The target was a cyanophage baseplate Pam3 plug gp18 domain-containing protein, modelled with this sequence: MQSKKRLDGERMEAIKFNDANDIVTKVVLDNVQYRIRLTWNAVGEFWTLHLWDNDKKPLCCNLKIVPNFPLLMNHHRPGIPSGELIVLTDLEKITRSSFSNGAASLIYVTEAEFYGETV

The starting binder was an antibody Fv: VH: QVQLQQSGPRLVRPSQTLSLTCAISGDSISNTDVAWSWIRQSPSRGLEWLGRTYYQKKWYNDYAVSVKSRITVNPDTSRNQFTLQLNSVTPEDTALYYCARDKMSERFQVPTVFDYWGQGTLVTVSS VL: QSALTQPASVSGSPGQSITISCTGTSSDVGYGKLLNWYQQHPDKAPKVLLYETNKRASGVSSRFSGSKSGNTASLTISGLQAEDQADYHCSSQTLFDPPVFGGGTKLTVL

Here is the predicted structure of the unmutated complex.
């Protein structure tokens, strides 16, 4: 059995968070501590993600979560992780319960894992 | 119309370097919507992806684990082509080598499908 | 060797429908996987038929259709024609893993 979680030396583990409409969790991305805020927009029926540094300074905000899309792709700059935050799923639409029921997972993928090695 | 034209020697001695070139017409090697791959085919291994190069704000290489220590894929933007170098070859590297365009999914933003292929180059590794 | 298992050969008569299977583990075929099918005639490069399980590439006949269920993807060819005689390869890739190909299936039109 081949596990894709072992693409390189870093593990692709799901970022876990409570089952709530608005939650903040601490994460380590590229060996640096960050905070991620996830909020459910009940009117629009979508999740948004905000990235903060460990001192709660906003780094990147109002990222609409869509399936299998690299959320940080257009936001790379000093202070932002060089990899990608992505919600991995077969679903066409992510619902309020998709994270809690396991149909979707928020993962961080390093630059090397997602893009490959720089030339 | 996209076309991929391969060139390179067809006989390589063991321990030497296998070198192939893929010239691109009808597209740009710097096209951010695609990646450029090498794939080989043998009776014992079937189709096997080897590696790719592509441009997303900078150049990236991505290689199969089985050959990562021996492979280099280089873009050449001035000639609109890319190359395969595979070092320290053995007879087990004898195969039909293809270059291919690996189209990015708009939905997933990753390479997803090989939509154009070169004509193939049979490379024999033998004394 | 290959994580994707295809039958080595299948056969059918003109006008019939045939199905070629591609079976993997849940990590190879399940959700989040991009499943493609390629047709390869003798001495020719592979040509994409289907991508993302069931989407036809440009110019591919509607006689070719794809599906998946559990850990098995299927390519169905309806109205079998002599020119369909070829090798058929499935491939699976994740958003992050390199593509993995099946061993190929030789289709013979009787």
């Amino acid at each position: 059995m081949q596990s894709k979680k072992r693409l390189d030396g870093e593990r692709m583990e799901a970022i876990k968070f409570n089952d709530a409409n608005d939650i903040v969790t601490k994460v380590v991305l590229d060996n640096v501590q960050y905070r991620i805020r996830l909020t459910w927009n009940a009117v629009g029926e979508f999740w948004t993600l905000h990235l903060w540094d460990n001192d709660k300074k906003p780094l990147c905000c109002n990222l609409k979560i869509v399936p299998n899309f690299p959320l940080l792709m257009n936001h790379h700059r000093p202070g932002i992780p060089s990899g990608e935050l992505i919600v991995l799923t077969d679903l066409e639409k992510i619902t309020r319960s998709s994270f809690s029921n396991g149909a979707a997972s928020l993962i961080y993928v390093t630059e090397a894992e997602f893009y490959g090695e720089t030339v | 119309q996209v076309q991929l034209q391969q060139s390179g020697p067809r006989l390589v001695r063991p321990s030497q370097t296998l070198s192939l070139t893929c010239a691109i017409s009808g597209d740009s090697i710097s096209n951010t919507d695609v990646a450029w791959s090498w794939i080989r085919q043998s009776p014992s291994r079937g189709l096997e992806w080897l590696g790719r190069t592509y441009y997303q704000k900078k150049w990236y290489n991505d290689y199969a684990v089985s050959v990562k220590s021996r492979i280099t894929v280089n873009p050449d933007t001035s000639r609109n082509q890319f190359t395969l170098q595979l070092n320290s070859v053995t007879p087990e590297d004898t195969a039909l080598y293809y270059c291919a365009r690996d189209k990015m999914s708009e939905r997933f933003q990753v390479p997803t499908v090989f939509d154009y292929w070169g004509q193939g180059t049979l490379v024999t590794v033998s004394s | 060797q290959s994580a994707l298992t295809q039958p080595a050969s299948v056969s059918g008569s003109p006008g019939q429908s045939i199905t070629i299977s591609c079976t993997g583990t849940s990590s190879d075929v399940g959700y989040g996987k991009l499943l493609n099918w390629y047709q390869q005639h003798p001495d020719k490069a592979p040509k994409v038929l289907l991508y993302e399980t069931n989407k036809r590439a440009s110019g591919v006949s509607s006689r070719f259709s794809g599906s998946k269920s559990g850990n098995t993807a299927s390519l169905t060819i309806s109205g079998l024609q002599a020119e369909d005689q070829a090798d058929y390869h499935c491939s699976s890739q994740t958003l992050f893993d390199p593509p993995v190909f099946g061993g190929g299936t030789k289709l013979t039109v009787l």

The site combined a helix bearing Glu111, Phe114 and Tyr115, hydrophobic strand residues Ile86, Leu88, Ile107 and Val109, and several loops, including the stretch around Phe69 and the tail ending at Val119. Binder residues are labelled VH or VL, and unlabelled residues belong to the target. Numbering runs sequentially along each chain and follows no antibody scheme. All structures were predicted, and each substitution's effect was inferred from a computed assessment of the interface, not measured.

The first design combined VH N61Q with VL L95V. In CDR-H2, VH Asn61 had formed a backbone-to-backbone hydrogen bond with Glu117 and rested against Val119, while VL Leu95 in CDR-L3 had touched Asn68. The pair scored about level with the start, which remained the current lead. Glutamine kept the asparagine's contacts, as suits a bond made by the main chain. Valine only grazed Asn68 and Leu88, and VL Tyr31 lost its hold on Asp90, at no apparent net cost.

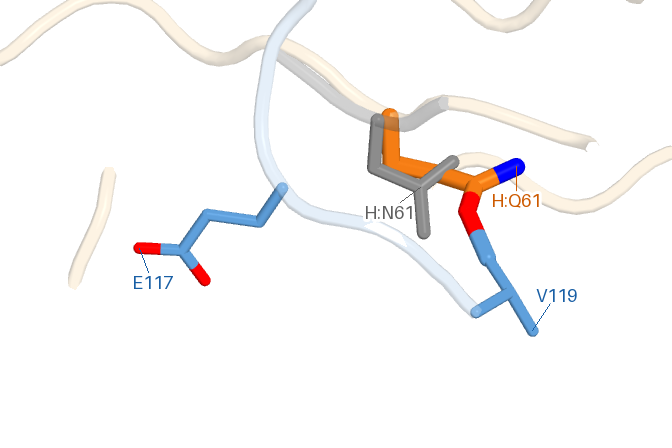
VH N61Q is shown beside Glu117 and Val119, with the old side chain gray, the new one orange and target residues blue. Dashes in these pictures mark polar contacts in a single prediction; the description keeps to bonds found in a majority of the models.

Next came VH N61V with VH Q109V. The asparagine had paired with the target's tail, and VH Gln109 in CDR-H3 had lain against Phe69 and Met73. This design was expected to be a stronger binder and became the current lead. Both valines preserved those contacts, although VL Tyr31 lost its hydrogen bond to Asp90. Compact nonpolar side chains may have suited these hydrophobic partners better than amides, but neither substitution was tested alone.

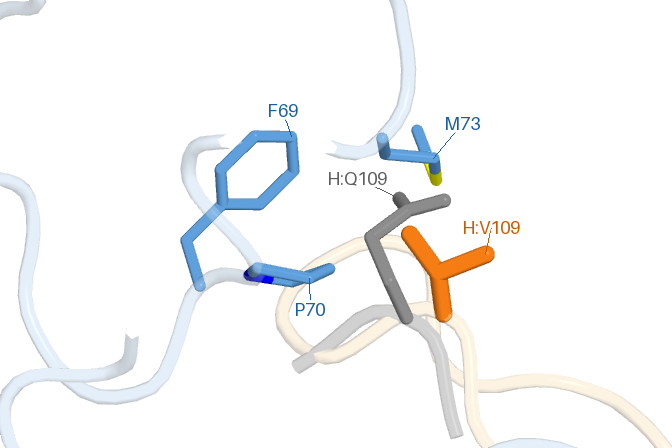
VH Q109V is shown with target Phe69, Pro70 and Met73.

VH K58L replaced a CDR-H2 lysine that had formed a salt bridge with Glu111. It scored below the current lead. The complex could not be modelled reliably, but leucine carries no charge, so loss of the ion pair was the likely cause.

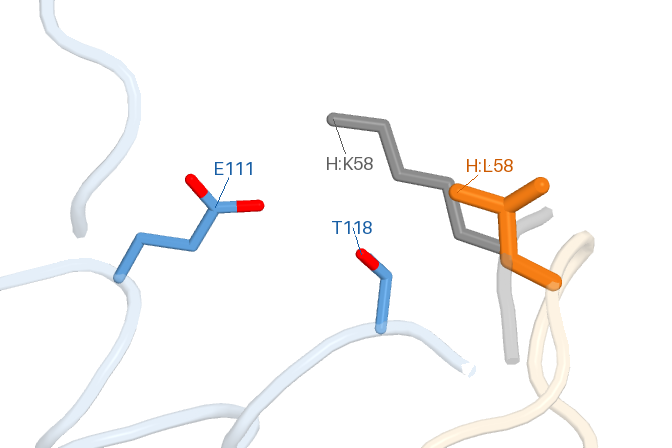
VH K58L appears beside target Glu111 and Thr118.

VH V61H put histidine where valine had bonded to the Glu117 backbone and touched Val119. The prediction was a weaker binder. Histidine retained both interactions and added packing against Glu117, so the contacts alone did not explain the decline. Its rigid ring may have been harder to accommodate beside the tail than valine or an amide.

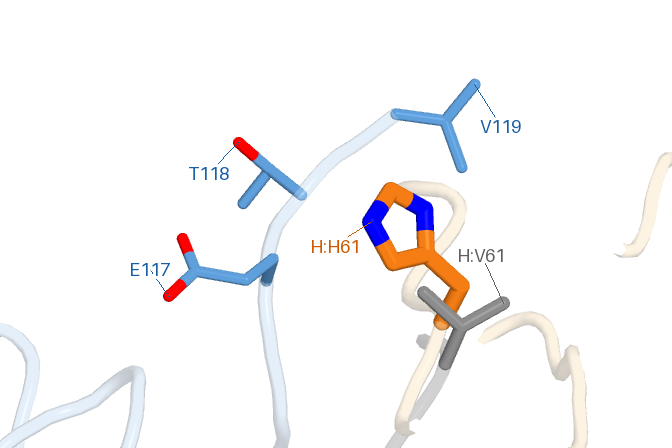
VH V61H is drawn with target Glu117, Thr118 and Val119.

VH Y60D changed the neighbouring tyrosine, which had hydrogen-bonded to Glu111 and nestled against that residue, Tyr115, Gly116 and Thr118. The design scored far below the current lead, and its placement on the target was uncertain. Aspartate probably gave up the ring's broad packing surface while bringing a negative charge near Glu111.

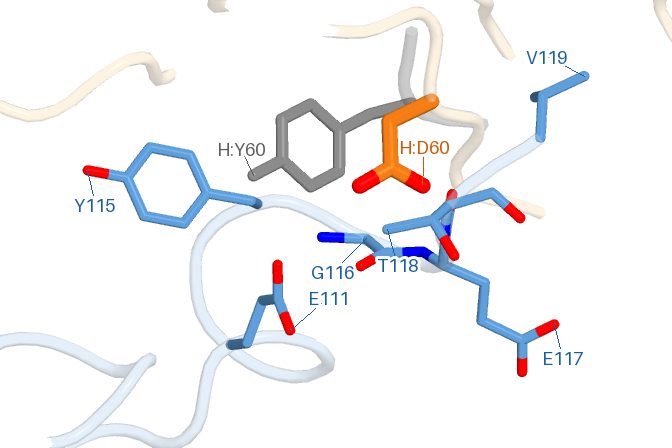
VH Y60D is laid onto the earlier design's pose, near target Glu111, Tyr115 and Thr118.

VH W59L was then paired with VH V61N. VH Trp59 and VH Val61 had made main-chain hydrogen bonds to Val119 and Glu117 respectively, and both had leaned on Val119. Expected binding was essentially unchanged, and the current lead stayed. Both replacements kept those interactions, consistent with a backbone pairing that accepts various side chains. Elsewhere, VH Lys57 reached His76, VL Asp97 touched Lys5, and VH Arg52 drew near the like charge of that lysine.

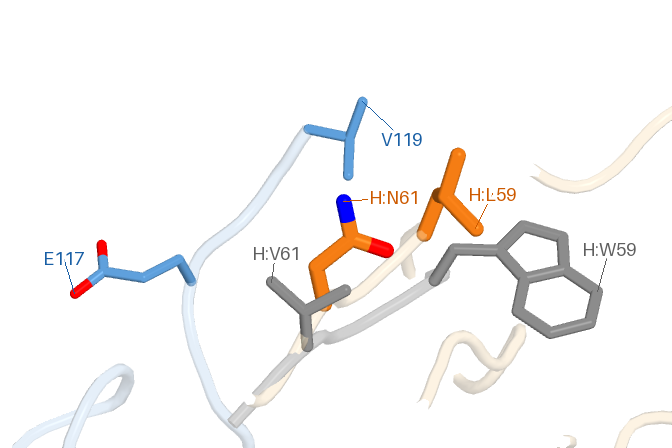
VH W59L and VH V61N are shown with target Glu117 and Val119.

Another design joined VH Y60M to VL F96I. The tyrosine had sat between helix and tail, while VL Phe96 in CDR-L3 had lodged among Met12, Ile86, Leu88, Ile107, Val109 and Phe114. A much weaker binder was expected, and no dependable pose emerged. Both replacements were hydrophobic, suggesting that ring shape or the tyrosine's hydrogen bond also mattered, though the two effects could not be separated.

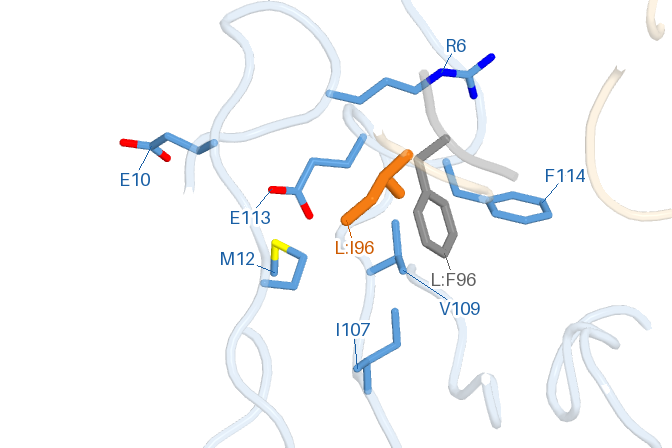
VL F96I appears among target residues including Met12, Ile107, Val109 and Phe114.

VH Y60K was combined with VL G30E. The tyrosine had bonded to Glu111, whereas VL Gly30 in CDR-L1 had made no consistent target contact. Together they scored far below the current lead. The modelled arrangement was too uncertain to assign contacts. Lysine's attraction to Glu111 may have been a poor exchange for the ring, and the new glutamate may have imposed its own cost.

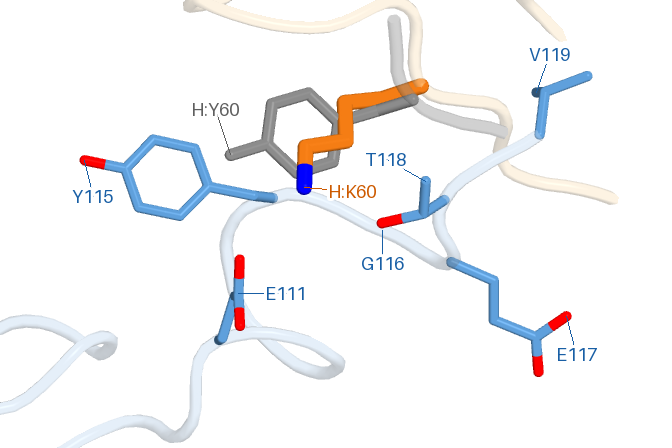
VH Y60K is drawn with target Glu111 and Tyr115 through Val119.

VH V61P replaced the valine that had paired with the Glu117 backbone and rested on Val119. This variant was expected to be a far weaker binder and could not be positioned with confidence. Proline lacks an amide hydrogen and restricts the main chain, so it probably disrupted the pairing that asparagine, glutamine, valine and histidine had all maintained.

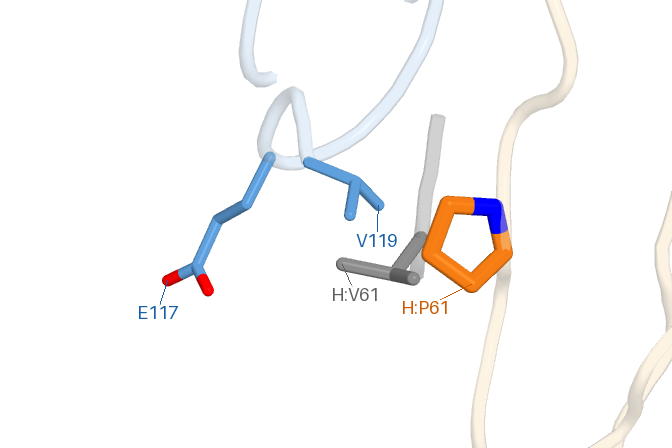
VH V61P is shown beside target Glu117 and Val119.

VH V109G removed the CDR-H3 side chain that had lain against Phe69 and Met73. It scored far above the current lead and took its place. Glycine only brushed Phe69, Pro70, Met73 and Phe114, while VH Asp62 gained a salt bridge with Lys5. The progression from glutamine through valine to glycine suggested that less bulk, perhaps with more backbone freedom, let the Fv settle more comfortably.

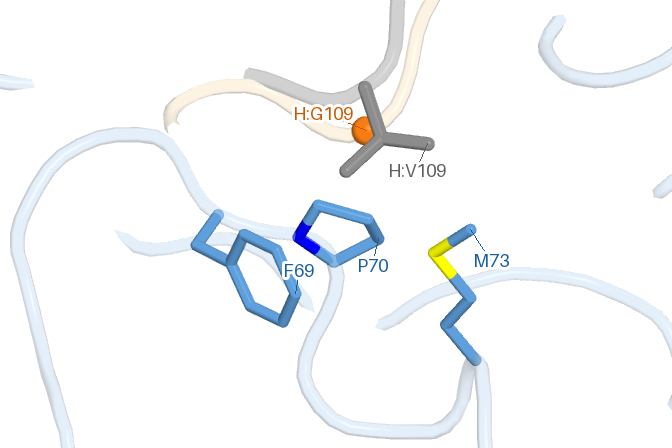
VH V109G appears with target Phe69, Pro70 and Met73.

VL F96V shortened the residue that had spanned Met12, Phe114 and the hydrophobic strand surface. The result was expected to be a weaker binder. Of the ring's partners, valine retained only target Val109, so it was probably too small to cover this patch.

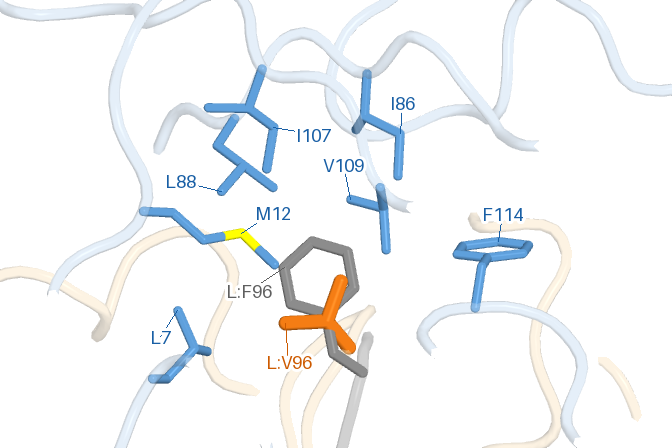
VL F96V is shown among target Met12, Ile86, Leu88, Ile107, Val109 and Phe114.

VH Y60P and VH V61A came together. In the current lead, the tyrosine had engaged Glu111, Tyr115 and Thr118, and the valine Glu117 and Val119. This design scored far below it, with no trustworthy pose. Losing the ring and constraining the backbone beside the tail were plausible causes, while alanine's share remained unknown.

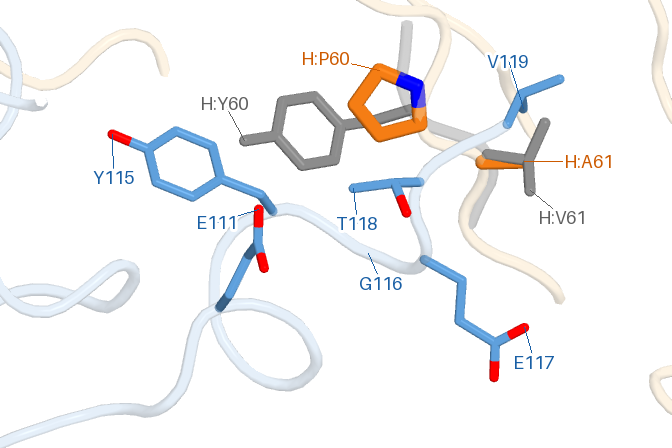
VH Y60P and VH V61A are laid onto the earlier design's pose, beside target Glu111 and Tyr115 through Val119.

VH K57R exchanged a CDR-H2 lysine that had only skimmed Asn74 and His76. Expected to be a stronger binder, the design became the current lead. Arginine settled against His76, although the salt bridge from VH Asp62 to Lys5 disappeared. Its flat guanidinium group probably offered the histidine more surface while preserving the positive charge.

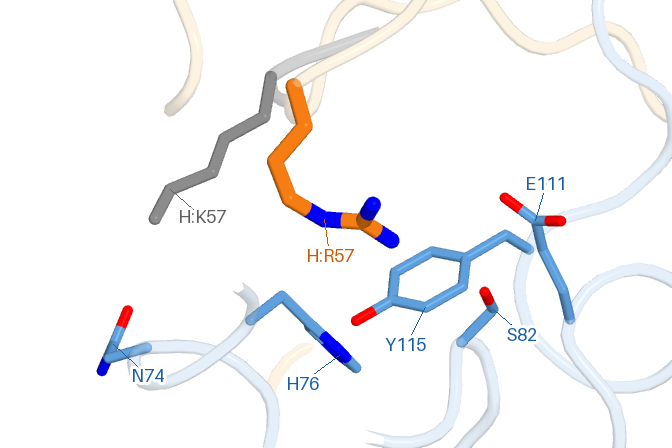
VH K57R is drawn with target Asn74, His76, Ser82, Glu111 and Tyr115.

In CDR-H3, VH F108I accompanied VH V110L. The phenylalanine had rested on Asn68 and the valine on Phe114. The pair scored above the current lead and was carried forward. Isoleucine made only glancing contacts around Asn68, and leucine stayed against Phe114. VL Leu95 picked up Ile86, while VL Phe96 lost Ile86 and Phe114. Redistributing bulk may have improved the joint fit of CDR-H3 and CDR-L3, but neither substitution could be credited separately.

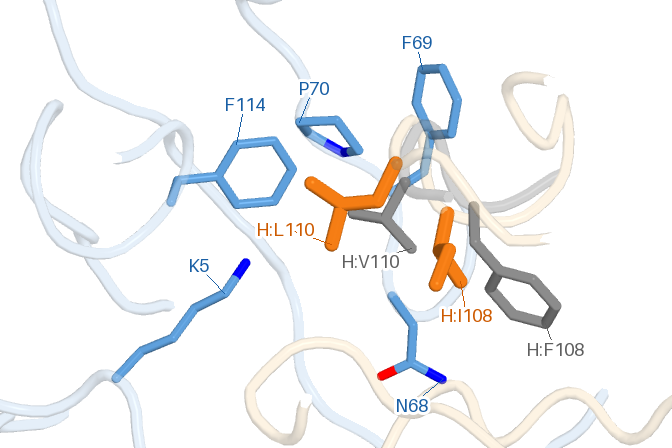
VH F108I and VH V110L appear with target Lys5, Asn68, Phe69, Pro70 and Phe114.

VH I108T was tried with VL F96Y. The isoleucine had lightly touched Asn68, Phe69, Pro70 and Phe114, and the phenylalanine had contacted Arg6, Met12, Leu88, Ile107 and Val109. The prediction was a much weaker binder. The pose shifted, leaving tyrosine against Leu7, Ile86 and Phe114 and threonine grazing the Phe69 loop. VL Tyr31 lost Leu88 and Thr89, and VL Leu95 lost Ile86. Either new hydroxyl may have been unwelcome in these largely nonpolar surroundings.

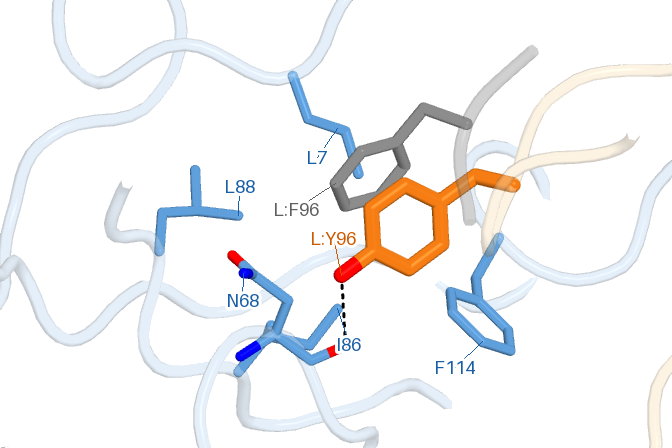
VL F96Y is shown with the old binder laid onto the new pose, near target Leu7, Ile86, Leu88 and Phe114.

VH Y54H and VH Y60N altered two CDR-H2 tyrosines. VH Tyr54 had lain against Tyr115 and hydrogen-bonded to its backbone, while VH Tyr60 had engaged Glu111, Tyr115 and Thr118. The design scored below the current lead. Histidine scarcely reached Tyr115, and asparagine kept only that partner. VH Lys58 traded its Glu111 salt bridge for simple packing and a hydrogen bond to Thr118, and VH Gln56 met Tyr115. These new contacts apparently fell short of replacing those lost.

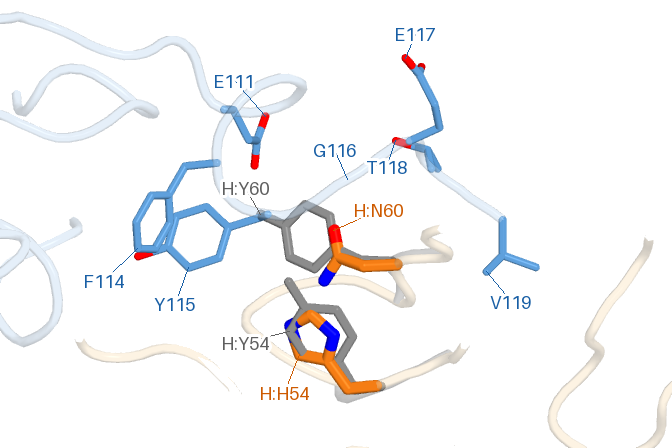
VH Y54H and VH Y60N are drawn with target residues including Glu111, Phe114, Tyr115 and Thr118.

The best design overall carried VH K57R, N61V, F108I, Q109G and V110L, with VL unchanged, and scored far above the start. In its confidently predicted interface, VH Arg57 also formed a salt bridge with Glu111, and VH Asp62 again paired with Lys5.

Its sequence was: VH: QVQLQQSGPRLVRPSQTLSLTCAISGDSISNTDVAWSWIRQSPSRGLEWLGRTYYQRKWYVDYAVSVKSRITVNPDTSRNQFTLQLNSVTPEDTALYYCARDKMSERIGLPTVFDYWGQGTLVTVSS VL: QSALTQPASVSGSPGQSITISCTGTSSDVGYGKLLNWYQQHPDKAPKVLLYETNKRASGVSSRFSGSKSGNTASLTISGLQAEDQADYHCSSQTLFDPPVFGGGTKLTVL

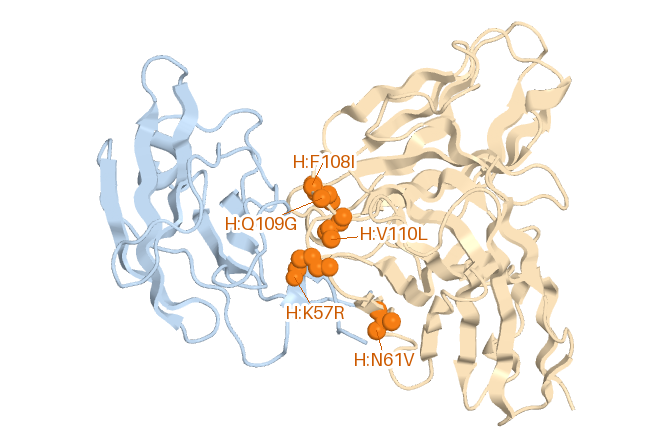
The final complex is shown with the target pale blue, the binder pale orange and side chains that differ from the start as orange spheres.

Overall, the predictions favored two aromatic anchors: tyrosine at VH 60 against Glu111 and Tyr115, and phenylalanine at VL 96 on the hydrophobic strands. They also favored positive residues at VH 57 and 58, near His76 and Glu111, and an intact backbone pairing from VH 59 and 61 to the target's tail. In CDR-H3 they preferred glycine at VH 109, flanked by isoleucine and leucine, which were tested only as a pair. Support for keeping VH Tyr54 likewise came only from a paired change. The predictions argued against replacing VH Tyr60, shrinking VL Phe96, removing the charge at VH 58, placing histidine or especially proline at VH 61, and adding hydroxyls at VH 108 and VL 96 together.